Side-chain swaps in a minibinder against a mycobacterial polyketide cyclase

A phenylalanine in a target loop is the landmark of this site, with a hydrophobic stretch of helix and several arginines nearby. The target is a polyketide cyclase from Mycobacterium, and the binder has 79 residues. All structures and outcomes here are computed, and better or worse refers to a predicted interface, never a measured affinity.

Target: MHTYENWPQGNRPADVKAYFKDEIDIDAPTSTVWSWLSRPALYPYWYKGWPKVDFSTSKDAQLGPGDTFVAYVKGMKSPTNVIDFEPEHTIAWTGKRFGVRGVHSWVLAGNANSTLVVTEETLRGVLPSMFPKVFINAGHQMHRHWLKQLKAISEIMPYDRSLSVEDIYRMSYPSK

Starting binder: MEEYKVIEAKEVKKGGGTKYIIEVYDFDDDPDYLLVFDKEKKKLYFSPADDPDYYEEFDDEYIPEMLETLEKIFKEFKK

A model of the two together, with the target as the first chain:
Amino acid sequence: MHTYENWPQGNRPADVKAYFKDEIDIDAPTSTVWSWLSRPALYPYWYKGWPKVDFSTSKDAQLGPGDTFVAYVKGMKSPTNVIDFEPEHTIAWTGKRFGVRGVHSWVLAGNANSTLVVTEETLRGVLPSMFPKVFINAGHQMHRHWLKQLKAISEIMPYDRSLSVEDIYRMSYPSK
Amino acid sequence: MEEYKVIEAKEVKKGGGTKYIIEVYDFDDDPDYLLVFDKEKKKLYFSPADDPDYYEEFDDEYIPEMLETLEKIFKEFKK
Repeated sequence: MHTYENWPQGNRPADVKAYFKDEIDIDAPTSTVWSWLSRPALYPYWYKGWPKVDFSTSKDAQLGPGDTFVAYVKGMKSPTNVIDFEPEHTIAWTGKRFGVRGVHSWVLAGNANSTLVVTEETLRGVLPSMFPKVFINAGHQMHRHWLKQLKAISEIMPYDRSLSVEDIYRMSYPSK
Repeated sequence: MEEYKVIEAKEVKKGGGTKYIIEVYDFDDDPDYLLVFDKEKKKLYFSPADDPDYYEEFDDEYIPEMLETLEKIFKEFKK
């Protein structure tokens, strides 16, 4: 079983009308996948189409327990708080915006050769309760794209401090 | 469990257009919200009830499904 099991009460899959799960197999070590997933300041450089993430001015900054960052989802600020953290295995965070309260989880299962990444999200609040199908469909679209981009960068190499943000961008948006 | 409650649902004519306005209470987060459908623009807006100028606009592709739900709410509330 590679699904997240520590959902807060009120945001368990059984508690909400909008729940979605997506997964991908990545041909890279779990440590490599983690090196990218755990660094939100770098997401704009490898997640094609993600406009902005506020976390740290340091490109090396890694998430830790209780950390916060701000994701911009369709231009809307989504303050994010890490609520569960096990290096190279699990991260879960909360997200908040008008009428929406979410918990987003990541579970990595793998070894030195390959990683299964399972990501899940539960959404509560007036909007996902009123319009669950809309939020489920949009959520799948966003998360499937996220997984594909994570796979692409992870299968090139792990994050390394010698890489500039320009290097990361070039790896993700190769020019001819 | 109740996730929200409709407080008010009304049709307002302003200028050259008609708007459906639904006010909703969110039990989980304890604020009031407004859902406003502008029939002339065919746009749906969501905002805090005390700050309607600060709103989320929904993508056009979702509006037909959202409108079906809003019309059911409007009809049932006016009973």

Each candidate is compared with the parent, the best design up to that point. Swaps are always in the binder, and the contact partners named for them belong to the target.

The first candidate is E3K/F58Y. Loop residue E3 hydrogen-bonds to target S129, and strand residue F58 rests against L127. The pair is predicted to impair binding severely. K3 reaches the backbone of target D15, while Y58 only grazes L127. A positive charge near the target's arginines and a hydroxyl at a hydrophobic contact are both plausible costs.

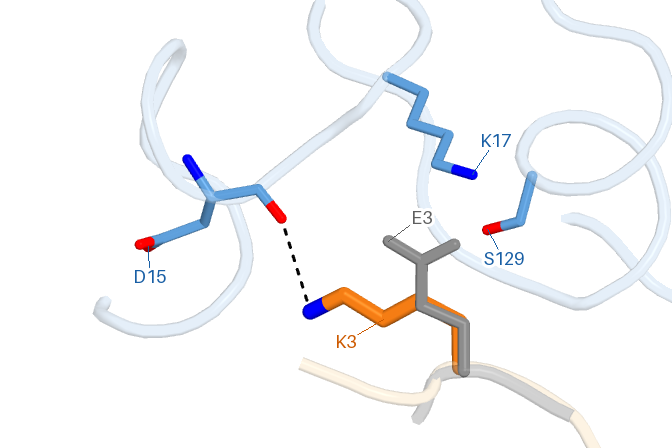
E3K beside target D15, K17 and S129, with the old side chain gray, the new one orange and target residues blue. Here and below, any dashes link polar atoms that lie close in one sampled model; some don't hold up in repeat predictions, and the text doesn't count them.

D29E/E56I changes two acids: D29, in a loop, pairs with target R101, and E56, on a strand, pairs with R97. This is expected to reduce affinity greatly. The variant has no reliable pose, so its contacts cannot be read, although isoleucine could not keep a salt bridge.

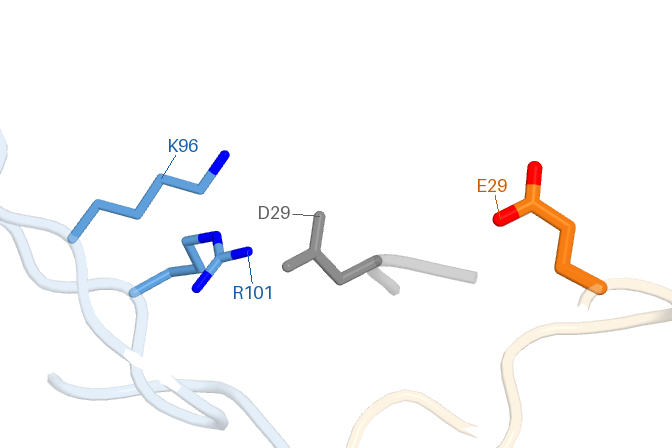
D29E laid onto the parent's pose, with target K96 and R101.

Y4K/L35V alters two strand residues. Y4 lies across target V126, S129 and M130, and L35 also meets M130. The change is computed to be strongly unfavorable, and the binder cannot be placed with confidence. Both swaps probably thin the hydrophobic cover over M130.

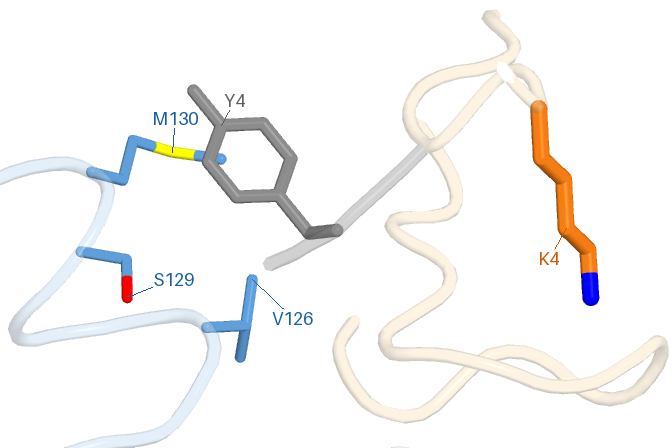
Y4K superimposed on the parent's pose, with target V126, S129 and M130.

G15N/D28E involves two loops. Binder G15 has no lasting target contact, while D28 forms a salt bridge with R124. The pair is expected to enhance affinity. E28 now reaches both R101 and R124, and E3 also pairs with them, though D29 loses R101. N15 stays off the interface, so the longer reach of glutamate is the likelier cause, but it is not tested alone. This candidate becomes the parent.

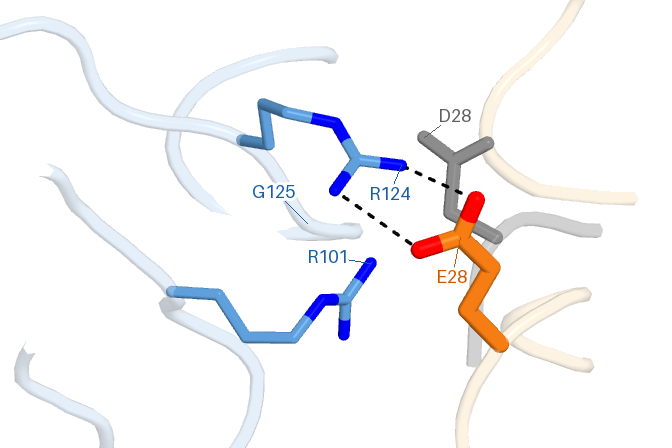
D28E with target R101, R124 and G125.

Next is E3Y/Y45I. E3 now bridges to target R101 and R124, and strand residue Y45 makes no steady contact. Together the swaps are expected to hurt. Y3 gives up the salt bridges, lies along R124, G125 and S129, and hydrogen-bonds to the backbone of D15. Binder D26 loses its bond to the V126 backbone. The cost could come from that exchange or from an effect of I45 on the binder's own sheet.

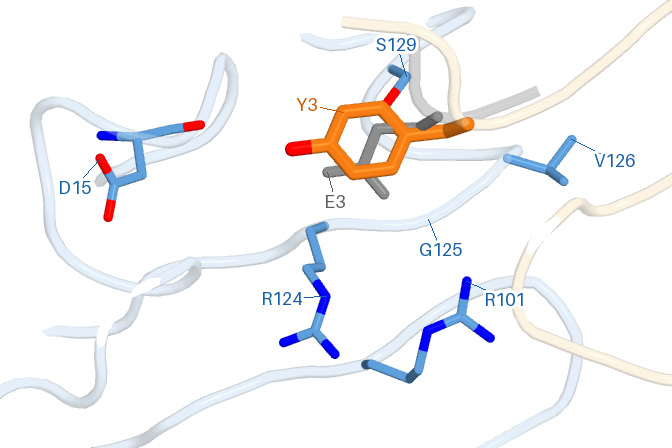
E3Y among target D15, R101, R124, G125, V126 and S129.

E3D/E56I shortens the acid that pairs with target R101 and R124, and replaces the one that meets R97 and M76. Binding is predicted to be badly impaired, with no dependable pose. Aspartate may fall short of the arginines, but its effect cannot be separated from that of I56.

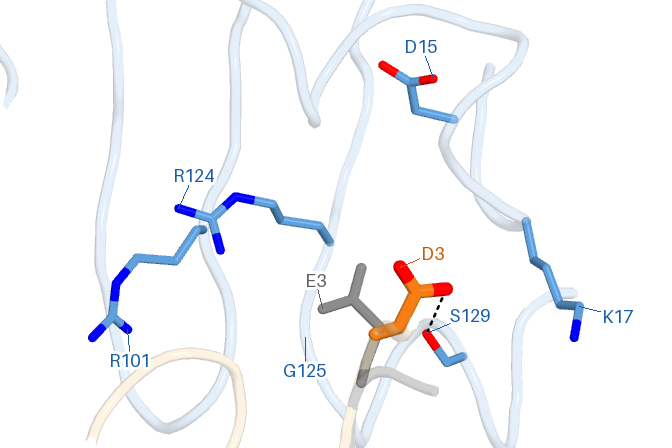
E3D with target D15, K17, R101, R124, G125 and S129.

In Y54D/L70R, loop residue Y54 starts against target F98 and helix residue L70 against F131. A large reduction in affinity is expected. D54 still touches F98, but R70 loses F131, and the E3 salt bridges and D26 backbone bond disappear. Both swaps put charge beside an aromatic ring, which probably costs solvation that the interface does not repay.

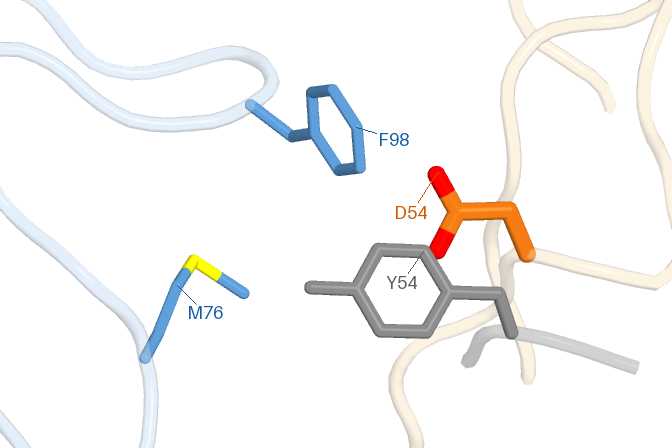
Y54D next to target M76 and F98.

F46V/Y62I trims two aromatics. F46, on a strand, spans target F98, G99, V126 and L127, while Y62, on the helix, covers V134 and A138. The result is computed to be unfavorable. V46 keeps only F98 and L127, I62 keeps only V134, and E3 again loses its salt bridges. The smaller side chains seem unable to cover the same surface.

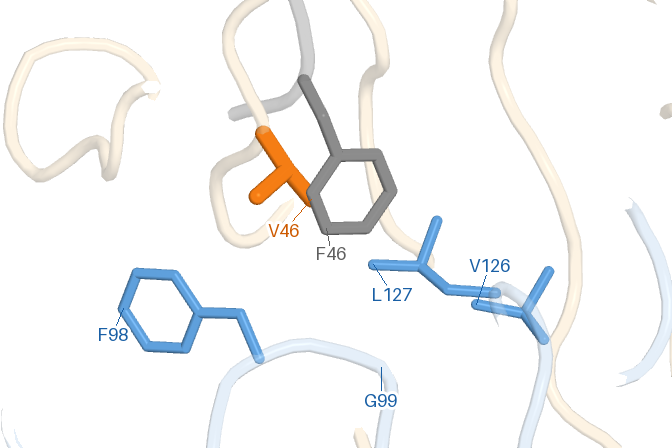
F46V against target F98, G99, V126 and L127.

E28Q/Y54F/F58M/T69V changes the acid between target R101 and R124, along with residues touching F98 (Y54), L127 (F58), and M130 and F131 (T69). It is expected to hurt considerably. F54 and M58 keep their partners, V69 keeps only F131, and Q28 merely brushes the arginines. The lost charge pairing is a natural suspect, though any of the swaps may contribute.

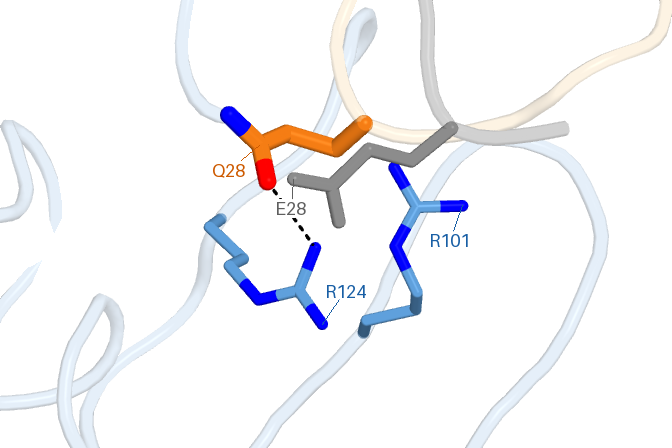
E28Q facing target R101 and R124.

E28Q/Y33I/E61D/Y62A combines the same swap at the arginine pair with changes to Y33, which lies on target F98 and G99, E61, which skims Q141, and Y62, on V134 and A138. The prediction is for greatly impaired binding. Q28 manages a hydrogen bond to R124, and I33 shifts to F98 and V126. D61 makes no steady contact, and A62 loses A138. E3 and D26 also lose their salt bridges, so weaker charge pairing and reduced helix coverage may add up.

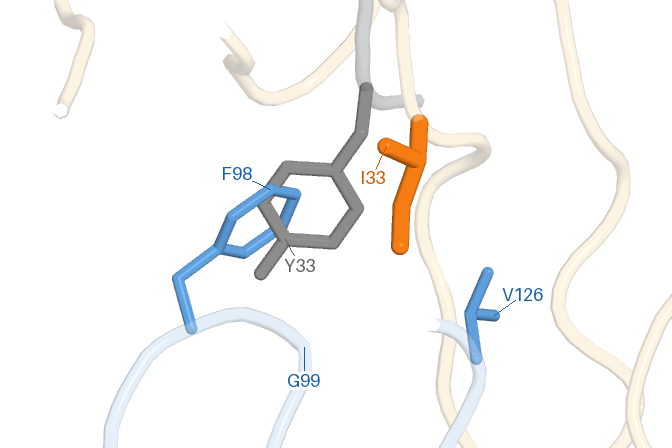
Y33I with target F98, G99 and V126.

E3K/E61R/L70E/I73N reverses the charges of E3, at target R101 and R124, and E61, near Q141. It also makes polar the helix residues touching F131 (L70) and M130 (I73). This is computed to be highly unfavorable, and no trustworthy pose emerges. Repulsion at the arginines and loss of the helix's hydrophobic face are both reasonable explanations.

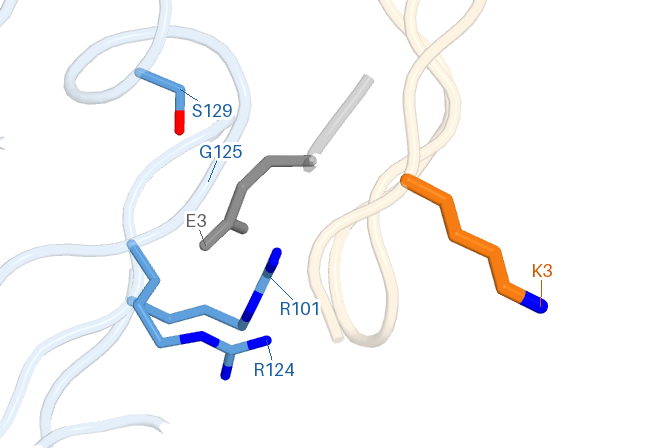
E3K placed on the parent's pose, with target R101, R124, G125 and S129.

In E3Y/P31E/F37Y/Y54N, E3 is the partner of target R101 and R124, Y54 touches F98, and strand residues P31 and F37 have no steady target contact. The set is predicted to improve binding. Y3 again lies along R124, G125 and S129 and bonds to the D15 backbone. N54 keeps F98, while E31 and Y37 stay off the interface. D29 regains R101 as D26 loses both R101 and its V126 backbone bond. Since E3Y also appears in a candidate expected to hurt, its companions evidently matter, and the contacts do not show which swap brings the gain. All four carry forward into the new parent.

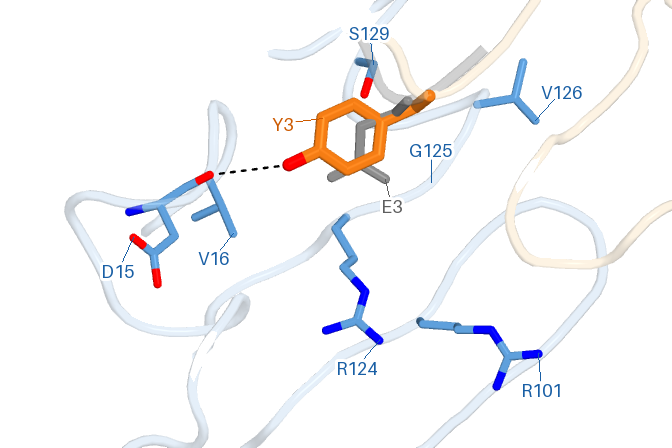
E3Y with target D15, V16, R101, R124, G125, V126 and S129.

Y4E/E28Y/Y33A/D59Y replaces Y4 (on target V126, S129 and M130), E28 (at R101 and R124), Y33 (on F98 and G99) and loop residue D59 (paired with K74). Expected affinity is about unchanged, and the parent stays. E4 loses M130 but hydrogen-bonds to S129. Y28 lies against G10 and R124 and bonds to the Q9 backbone, while Y3 loses much of its contact. A33 touches F98 and V126, and Y59 leans on K74. New contacts apparently offset the lost ones, so E28 is replaceable in this setting.

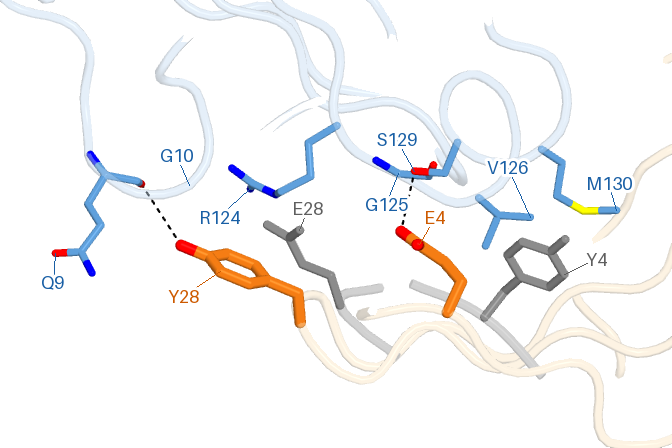
Y4E and E28Y with target Q9, G10, R124, G125, V126, S129 and M130.

G17N/D29E/E56I/T69I alters a loop glycine with no steady contact, plus D29 (at target R101), E56 (at R97 and M76) and T69 (on M130 and F131). It is computed to be roughly neutral and is not kept. N17 stays clear of the target, E29 holds R101, I56 retains M76 without R97, and I69 retains F131. D26 regains R101, which may compensate. The R97 bridge is dispensable here, so its loss is an incomplete explanation for the earlier E56I results.

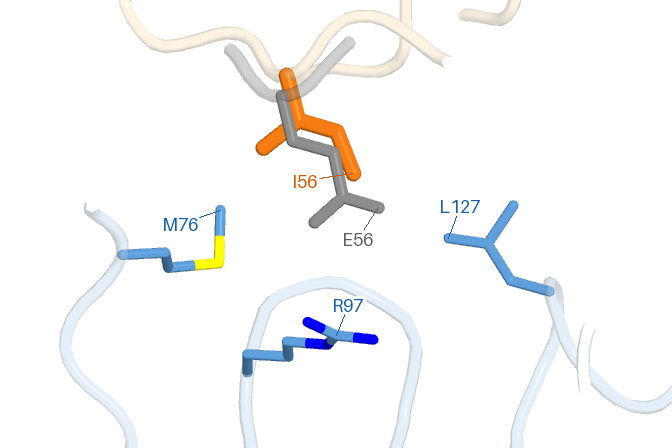
E56I near target M76, R97 and L127.

D26P/F46N/E56D/D59M changes strand residue D26, which grazes target G99 and V126, together with F46 (across F98, G99, V126 and L127), E56 (at M76 and R97) and D59 (at K74). It is expected to reduce affinity sharply. D56 keeps its partners, M59 touches K74 without a salt bridge, and P26 only skims V126. N46 hardly reaches F98 and L127, and E28 loses R101. Losing the central ring probably matters, and proline may also distort its strand.

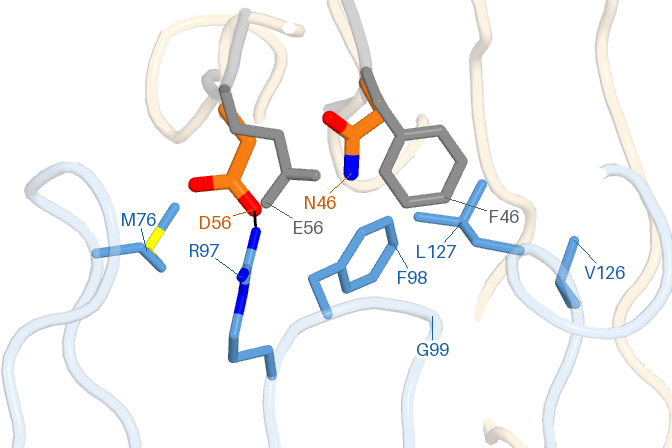
F46N and E56D with target M76, R97, F98, G99, V126 and L127.

F46E/I73V changes the same central ring and shortens I73, which touches target M130. The pair is predicted to impair binding. E46 gains a salt bridge to R97 and keeps F98 and L127, but loses G99 and V126, while V73 scarcely reaches M130. The new charge pair, even with D26 bonding to the V126 backbone again, seems not to repay the lost hydrophobic contact.

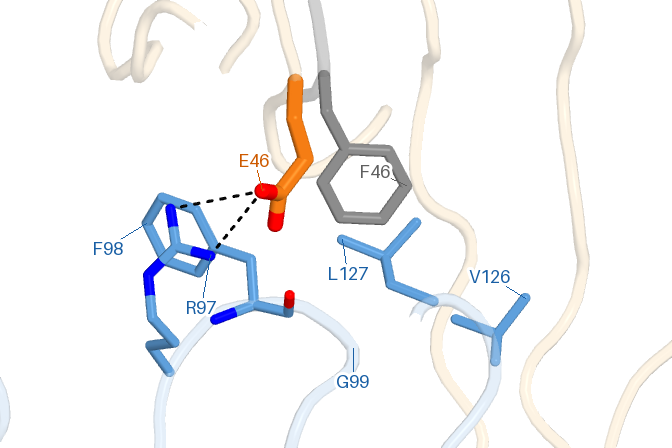
F46E with target R97, F98, G99, V126 and L127.

The best design overall is the twelfth candidate, which differs from the start by E3Y/G15N/D28E/P31E/F37Y/Y54N and is predicted to bind far better, with a confidently modelled interface.

Final binder: MEYYKVIEAKEVKKNGGTKYIIEVYDFEDDEDYLLVYDKEKKKLYFSPADDPDNYEEFDDEYIPEMLETLEKIFKEFKK

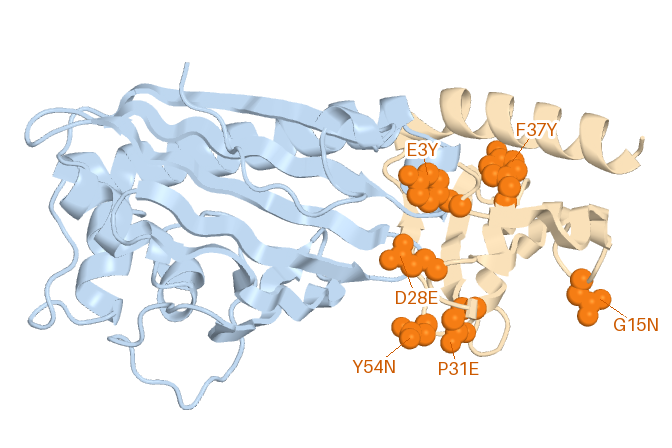
The final complex, with the target pale blue, the binder pale orange and side chains that differ from the start as orange spheres.

The predictions favor a hydrophobic center with acids at its edge, though every swap is tested in combination. Binder F46 spans target F98, G99, V126 and L127, supported by Y33, P48 and F58, and every candidate that replaces F46 or F58 is expected to hurt. Binder L35, M66, L70 and I73 supply nonpolar cover for target M130 and F131, while Y62 extends it to V134 and A138. Target R101 and R124 suit acidic loop residues, particularly E28 alongside D29. Tyrosine at binder position 3 and asparagine at 54 work in the final combination, and positions 4, 33, 56 and 59 tolerate change in some settings. The predictions argue against lysine at position 3, glutamine at 28, charge at 70, and smaller or polar side chains at 46.